# Interface mutations in a minibinder against a Pseudoalteromonas MbnP-like protein

Target, a copper-binding protein MbnP-like domain-containing protein from Pseudoalteromonas: MSFLFACKEPSTTKIEFVVKQHGVQRTCDERQTLMWFVSEFASKTAISIKPSHFSSNSVALIGANCEKSSWQVELMAGDLEGKKLSFEMAVPFNENHLNPLTAASPLNISEMFWSWQLGHKFFRFDGDNGFAFHLGSTGCKSASRLRAPSTPCAFPNRYQFELAQFDVNKPIVLDLDRLFSEVDRSRSCMSEQANEICQQLFSNLTTKIFYQE

Starting minibinder, 63 residues: SEEENQRTIQAAARIVRGISDNDEYVEFVAIWEGLLSPELLHWTTIKAGSVVQEMDAERAANQ

Predicted structure:
């Protein structure tokens, strides 16, 4: 009976990500690559993403360029102030191996597609001096690199982060100093399990690298 | 150029249609790694997997 009356638009919450590096908020630099996927937003219950240029209802890509909107995600929930907010830095398995030639944005961005067997890079940092860290699932089994696995990879490398009391008026900080703490940056990590730098980075991913100030 | 890229993709796609396991994929990469830019090689391998998916779907539908 309500189609004759305008439906009230659902409340949403816009989130901005900012990056801290070398003790200060970093200015975006197109010469560096820093991008990551976020998914599995939840408070008490699961929260959908409002689709946009770099978001579907389930996954958003942060950092594709230096435009402000590329550092924002809009959540289909309106009452988040002071509540718990959690998310993953990952692409869920069911979406991680979709065909990038036909997938909706942001899963059609080839710079974040590793291979059919591995799926997407969840996080990508390429620094100034040749240091790189690419996070993604490894230990994936399929007939070849050209075929997706039918079950989750042995090392999913999906990390969850939680803000205990989310402040809707503040950005979420990704702290690269914490992420790269004690990492020998003369060597790179492509999520290899036997790589000692990767093990340090995986350990750091279990700490509080996302927060609000 | 775009025309040269299309011819390269078409040639690689013909080879890719025969790729059935990881050893063949490694040989494909080894042959084309010196001939293609990293970006074009990446695009070619994405397209190859799409073709493989189509072939697998056709086999399943015909059984």
């Amino acid at each position: 009976m309500s189609f004759l009356f305008a439906c009230k638009e659902p409340s949403t919450t816009k989130i901005e990500f900012v990056v801290k590096q070398h003790g200060v908020q970093r200015t975006c630099d197109e010469r560096q690559t820093l991008m990551w996927f976020v998914s599995e937003f939840a408070s008490k219950t699961a929260i959908s993403i409002k689709p946009s240029h770099f978001s579907s209802n389930s996954v958003a890509l942060i950092g594709a360029n230096c435009e402000k909107s590329s550092w924002q995600v809009e959540l289909m929930a309106g009452d988040l102030e002071g509540k718990k907010l959690s998310f993953e830095m990952a692409v869920p398995f069911n979406e991680n191996h979709l065909n990038p030639l036909t997938a909706a944005s942001p899963l059609n961005i080839s710079e974040m597609f590793w291979s059919w067997q591995l799926g997407h890079k969840f996080f990508r940092f390429d620094g100034d001096n040749g240091f790189a860290f690419h996070l993604g699932s490894t230990g994936c089994k399929s007939a070849s690199r050209l075929r997706a696995p039918s079950t989750p990879c042995a090392f999913p490398n999906r990390y969850q982060f939680e803000l205990a009391q989310f402040d809707v008026n503040k950005p979420i900080v990704l702290d690269l100093d914490r992420l790269f703490s004690e990492v020998d940056r003369s060597r790179s990590c492509m999520s290899e399990q036997a790589n000692e730098i990767c093990q340090q980075l995986f350990s750091n991913l279990t700490t509080k690298i996302f927060y609000q100030e | 150029s775009e025309e040269e890229n299309q011819r390269t993709i078409q040639a690689a796609a013909r080879i890719v249609r025969g790729i059935s396991d990881n050893d063949e994929y490694v040989e494909f990469v080894a042959i084309w790694e010196g001939l293609l830019s990293p970006e074009l090689l990446h695009w070619t391998t994405i397209k190859a997997g799409s073709v493989v998916q189509e072939m697998d779907a056709e086999r399943a539908a015909n059984q």

The site consists mostly of target loops. On one side, binder helix 3 meets target Asn99, Pro100, Leu101, Ser110, Phe113 and Trp116. On the other, the target loop from Ala143 to Arg147 faces binder helices 2 and 3 and the loop preceding helix 2. All structures and outcomes are computed predictions for this interface, not measurements.

## Round 1: S50H

S50H seems to hurt predicted binding relative to the starting design. Binder Ser50, in helix 3, hydrogen-bonds to target Asn99. Histidine may be too bulky to keep that bond, but the variant cannot be placed reliably enough to tell. Serine stays.

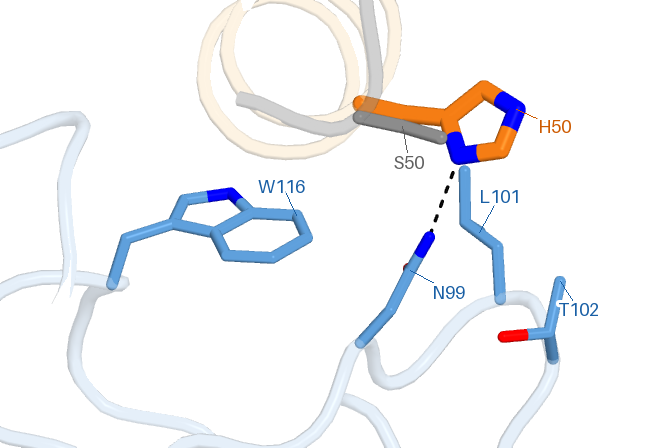
S50H beside target Asn99, Leu101 and Trp116, with the old side chain gray, the new one orange and target residues blue. Only one of the repeated predictions is pictured each time, with dashes for its possible hydrogen bonds; a bond that most other predictions lack is treated as absent in the text.

## Round 2: A48L

A48L is predicted to be binding-neutral. Both alanine and leucine at this helix 3 position rest against target Leu146. Binder Asn22 gains contact with target Ala143, while binder Ile19 and Tyr25 lose target Leu146 and Arg145, respectively. These shifts may offset one another, and the mutation is not kept.

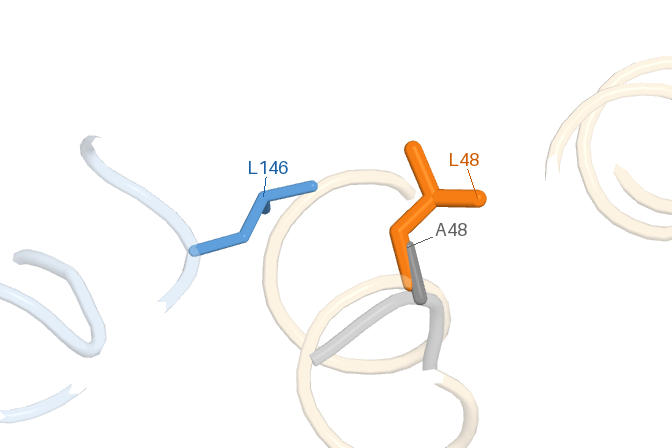
A48L beside target Leu146.

## Round 3: D21N and G49W

For D21N with G49W, the computed binding verdict is unfavorable. Binder loop residue Asp21 only grazes target Ala143 and Ser144, as does binder Gly49, in helix 3, with target Trp116 and Leu146. The variant has no dependable bound arrangement, so the cause is unresolved. Both mutations are dropped.

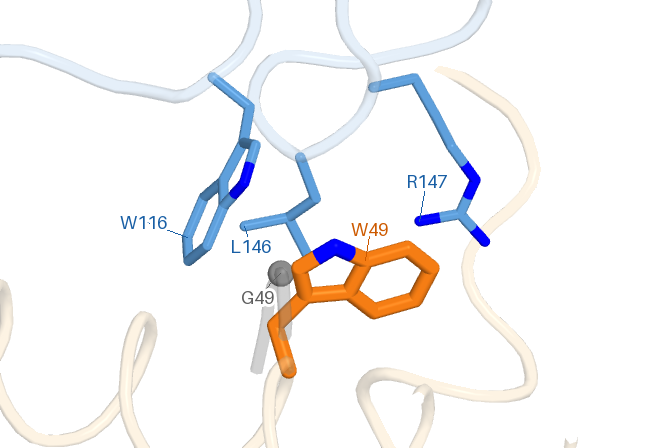
G49W with target Trp116, Leu146 and Arg147.

## Round 4: I46Y and Q53V

Together, I46Y and Q53V appear to weaken modelled binding. In helix 3, binder Ile46 nestles against target Pro100, Leu101 and Phe113, and its backbone hydrogen-bonds to target Trp116, against which binder Gln53 lies. Tyrosine might crowd the nonpolar patch, or valine might fall short of the tryptophan, but the variant's placement is uncertain. Neither is retained.

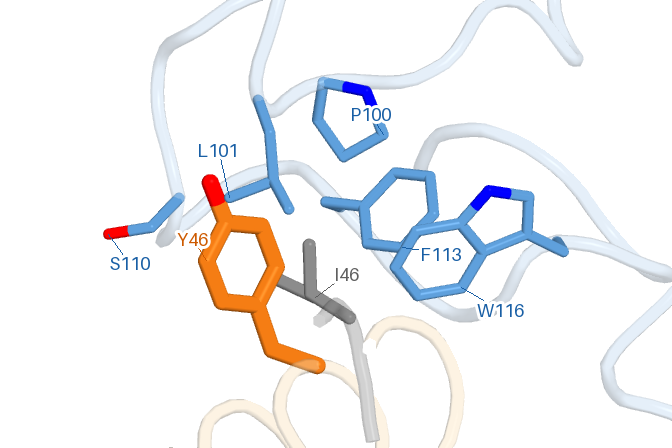
I46Y among target Pro100, Leu101, Phe113 and Trp116.

## Round 5: G49S

G49S is a predicted loss for binding. Binder Gly49 makes only glancing contact with target Trp116 and Leu146, yet serine here leaves the complex poorly defined. Because this mutation stands alone, it suggests little room for even a small side chain. Glycine stays.

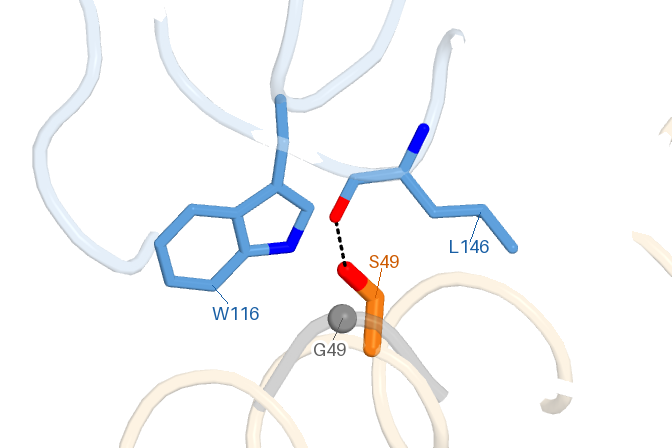
G49S near target Trp116 and Leu146.

## Round 6: H42T and G49L

Looking at H42T with G49L, the predicted verdict is unfavorable. Binder His42, in helix 3, hydrogen-bonds to the backbone of target Ser110 and Phe113. Threonine may not reach that far, and leucine may crowd position 49, but no trustworthy pose tests either idea. The starting design remains the best design so far.

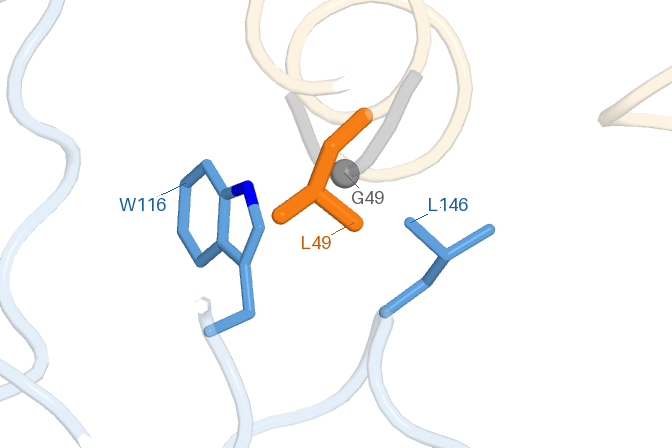
G49L, laid onto the earlier design's pose, near target Trp116 and Leu146.

## Round 7: D21I

D21I seems to help predicted binding greatly. Where binder Asp21 only brushes target Ala143 and Ser144, isoleucine settles against target Ala143 and Arg147. A nonpolar side chain plausibly suits the alanine methyl group and the hydrocarbon stretch of the arginine.

Nearby, binder Glu24 gains a hydrogen bond to target Ser144 and contact with both that residue and Leu146. Binder Ile19 leaves target Leu146, and binder Asn22 loses its bond to the backbone of target Arg145. D21I is carried forward.

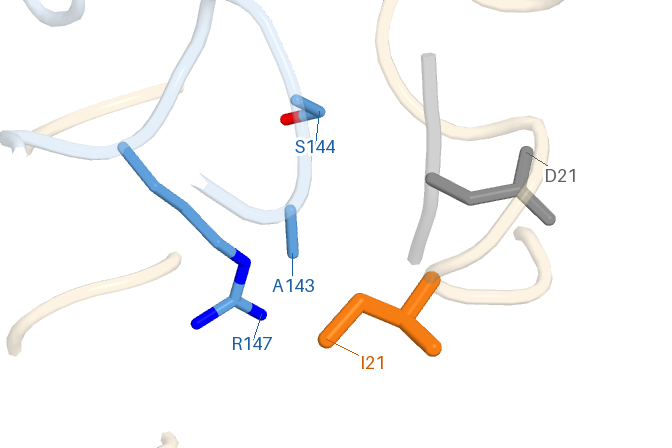
D21I with target Ala143, Ser144 and Arg147.

## Round 8: Y25L and V26D

Y25L with V26D is a large computed gain for binding over the D21I design. Both lie in helix 2. Binder Tyr25 contacts target Arg145 and Leu146, whereas leucine keeps only Leu146. Binder Val26 has no consistent partner, but aspartate lies against target Ser144 and Arg145, hydrogen-bonding to the serine and to the arginine's backbone.

Binder Asn22 now meets target Ala143 and Ser144 and hydrogen-bonds to target Arg147, while binder Ile21 and Glu24 release target Arg147 and Ser144, respectively. The new polar network may explain the gain, although the pairing hides each mutation's share. Both join D21I in the best design so far.

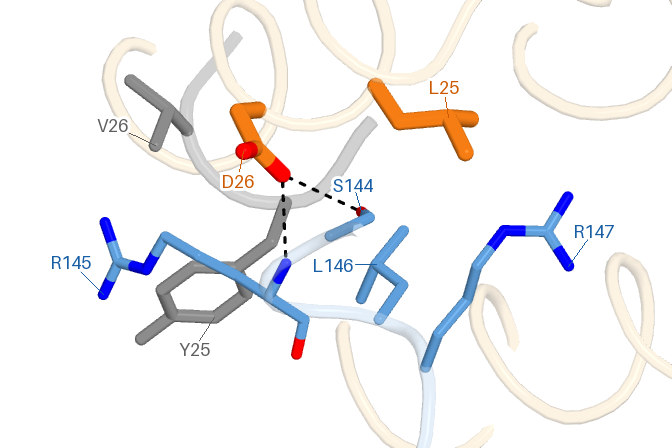
Y25L and V26D along target Ser144 to Arg147, with the old binder laid onto the new pose.

## Round 9: W43Q

For W43Q, the modelled binding verdict is neutral. Binder Trp43, in helix 3, leans on target Ser110, while glutamine finds no lasting contact. Neighboring binder His42 moves its hydrogen bond from the backbone of target Ser110 to that of Phe113, and its packing the opposite way. The tryptophan contact appears dispensable, but W43Q is not adopted.

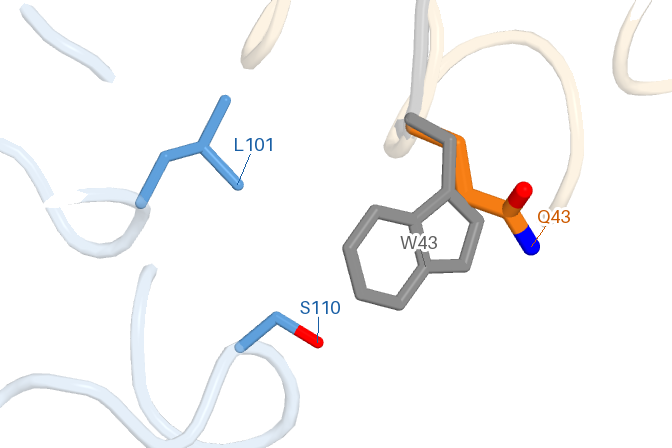
W43Q near target Leu101 and Ser110.

## Round 10: L25Y and A48I

L25Y with A48I seems to hurt predicted binding severely. Binder Tyr25 regains target Arg145 alongside Leu146, but binder Ile48 scarcely meets target Leu146, against which alanine sits. Binder Asn22 loses target Ala143, Ser144 and Arg147. New contacts, including a salt bridge from binder Asp26 to target Arg145, apparently do not compensate. The pair is discarded.

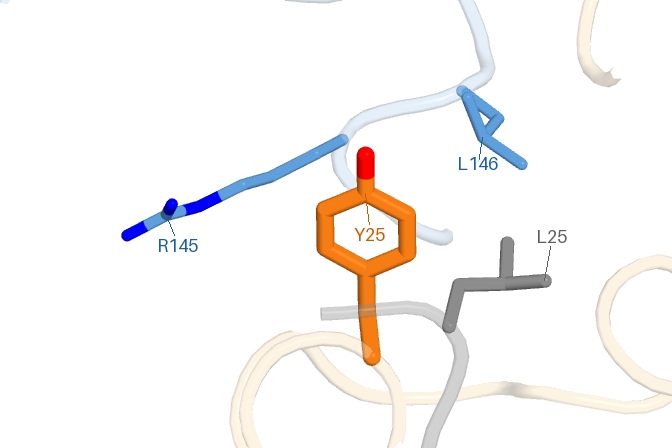
L25Y beside target Arg145 and Leu146, with the old binder laid onto the new pose.

## Round 11: A48V and G49Q

A48V with G49Q is a large predicted loss for binding. Binder Ala48 and Gly49 present a low, flat surface to target Leu146. Enlarging both may keep helix 3 from approaching, though the resulting complex is too uncertain to show this. Neither mutation is kept.

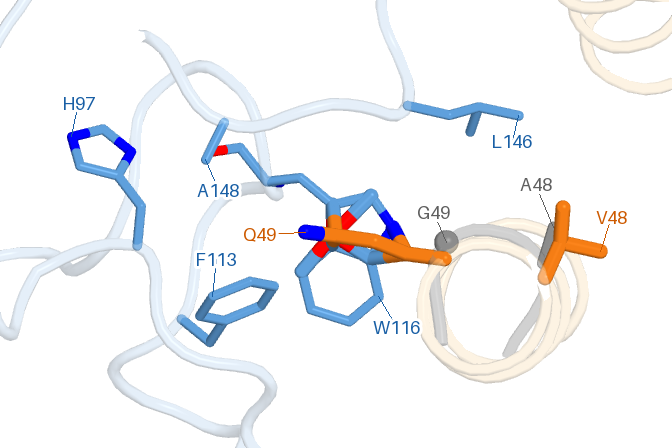
A48V and G49Q with target Phe113, Trp116 and Leu146.

## Round 12: G49K

Looking at G49K, the computed binding verdict is strongly unfavorable. Lysine replaces the binder glycine that skims target Trp116 and Leu146, and no reliable pose results. As with serine, lack of space is a plausible cause. The best design so far is unchanged.

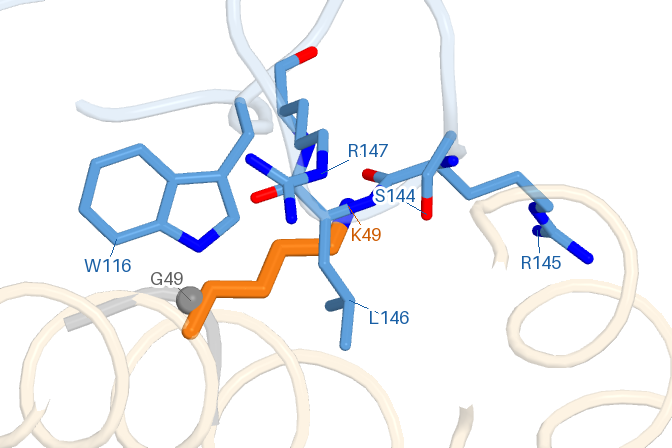
G49K, laid onto the earlier design's pose, near target Trp116 and Ser144 to Arg147.

## Round 13: D26N

D26N appears to weaken modelled binding. Binder Asn26 preserves the contacts with target Ser144 and Arg145, including the bond to the arginine's backbone, but loses the hydrogen bond to Ser144. Since the side chains are similar in size, the carboxylate's charge or its strength as an acceptor probably matters. Aspartate stays.

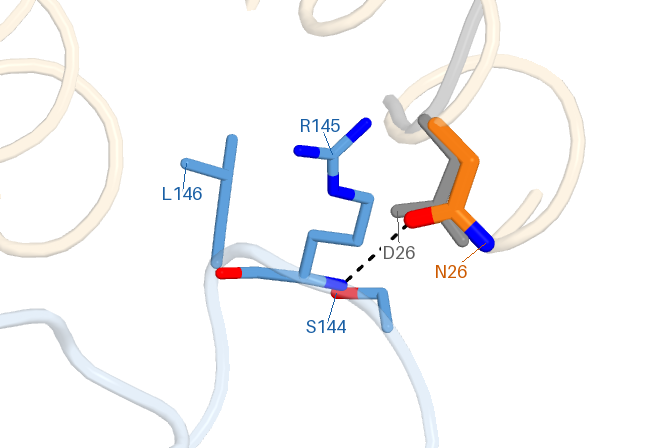
D26N with target Ser144, Arg145 and Leu146.

## Round 14: N22A and S50I

N22A with S50I is a large loss for predicted binding. Binder Ala22 hardly reaches target Ala143 and Ser144 and lacks asparagine's bond to target Arg147. Binder Ile50 trades serine's bond to target Asn99 for nonpolar contact with target Leu101 and Trp116. Hydrogen bonds from binder Asp26 and Gln53 to target Ser144 and Asn99, respectively, also disappear. Polar losses on either side could be responsible, and both mutations are dropped.

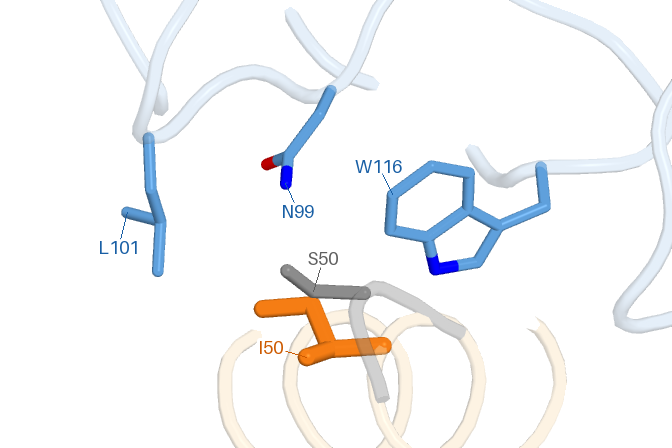
S50I among target Asn99, Leu101 and Trp116.

## Round 15: N22L and G49L

For N22L with G49L, the predicted verdict is strongly unfavorable. Leucine at binder position 22 cannot make asparagine's side-chain hydrogen bonds, but replacing Gly49 could be enough to explain the decline. The variant's contacts are undetermined, and the pair is set aside.

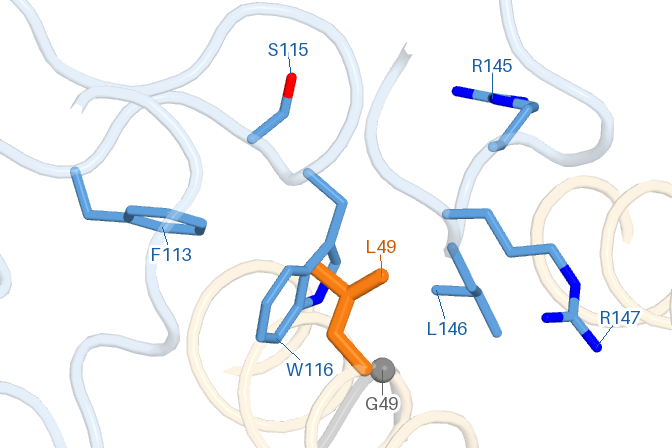
G49L, laid onto the earlier design's pose, near target Phe113, Trp116 and Leu146.

## Round 16: D26E and A48Y

D26E with A48Y seems to hurt computed binding badly. Binder Glu26 loses aspartate's hold on target Ser144 and Arg145, and binder Tyr48 only grazes target Leu146. Binder Asn22 also parts from target Ala143 and Ser144. The larger side chains may displace the binder, despite new hydrogen bonds to target Trp116 and the Leu146 backbone. Neither is retained.

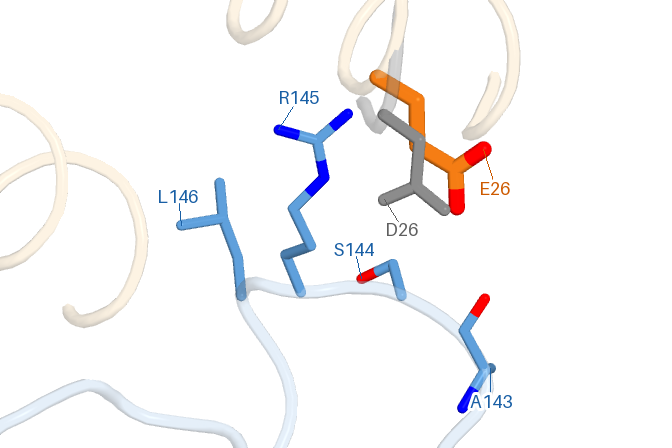
D26E along target Ala143 to Leu146.

## Round 17: L25I and K47E

L25I with K47E is a modelled loss for binding. Binder position 25 still contacts target Leu146, and position 47, in helix 3, remains marginal to target Leu101. However, binder Asp26 loses its bond to target Ser144, and binder Ala48 loses target Leu146. Either isoleucine's branching near the backbone or the charge reversal could cause these shifts. Both are dropped.

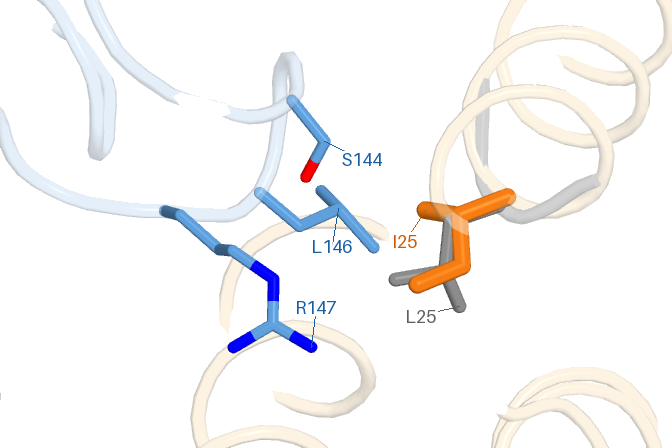
L25I with target Ser144, Leu146 and Arg147.

## The best design and what the target favors

The best design overall carries D21I, Y25L and V26D. It has a confidently modelled interface and is predicted to bind far better than the start.

Final sequence: SEEENQRTIQAAARIVRGISINDELDEFVAIWEGLLSPELLHWTTIKAGSVVQEMDAERAANQ

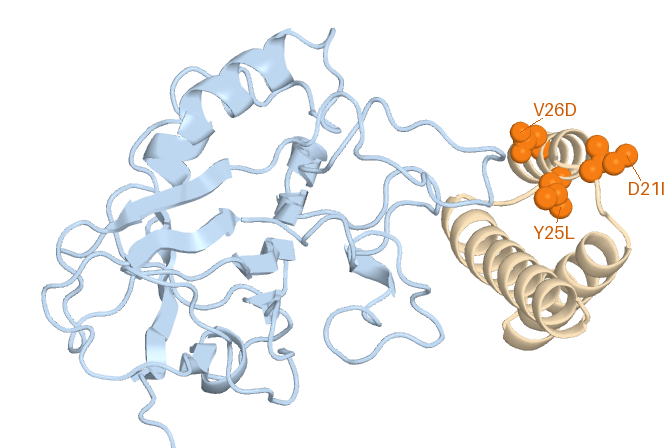
The whole final complex, with the target pale blue, the binder pale orange and the side chains changed by D21I, Y25L and V26D as orange spheres.

Along the target loop from Ala143 to Arg147, the predictions favor polar partners around a nonpolar center. Binder Asp26 bonds to target Ser144 and the Arg145 backbone, and binder Asn22 to target Arg147. Binder Glu33 and Asp56 form salt bridges with target Arg145 and Arg147, respectively, while binder Leu25, Val29, Ala48 and Val52 surround target Leu146. Isoleucine is favored over aspartate at binder position 21, although it is not a principal contact in the final complex.

Across the site, the favored arrangement sets aliphatic binder Ile46 against target Pro100, Leu101 and Phe113. Hydrogen bonds run from binder Ser50 and Gln53 to target Asn99, from binder His42 to the target Ser110 backbone, and from the binder Thr45 backbone to target Trp116.

The predictions argue most consistently against replacing binder Gly49, and they also disfavor histidine at 50 and asparagine at 26. Glutamine at 43 and leucine at 48 are tolerated without benefit. The other disfavored mutations occur only in pairs, so their individual costs remain uncertain.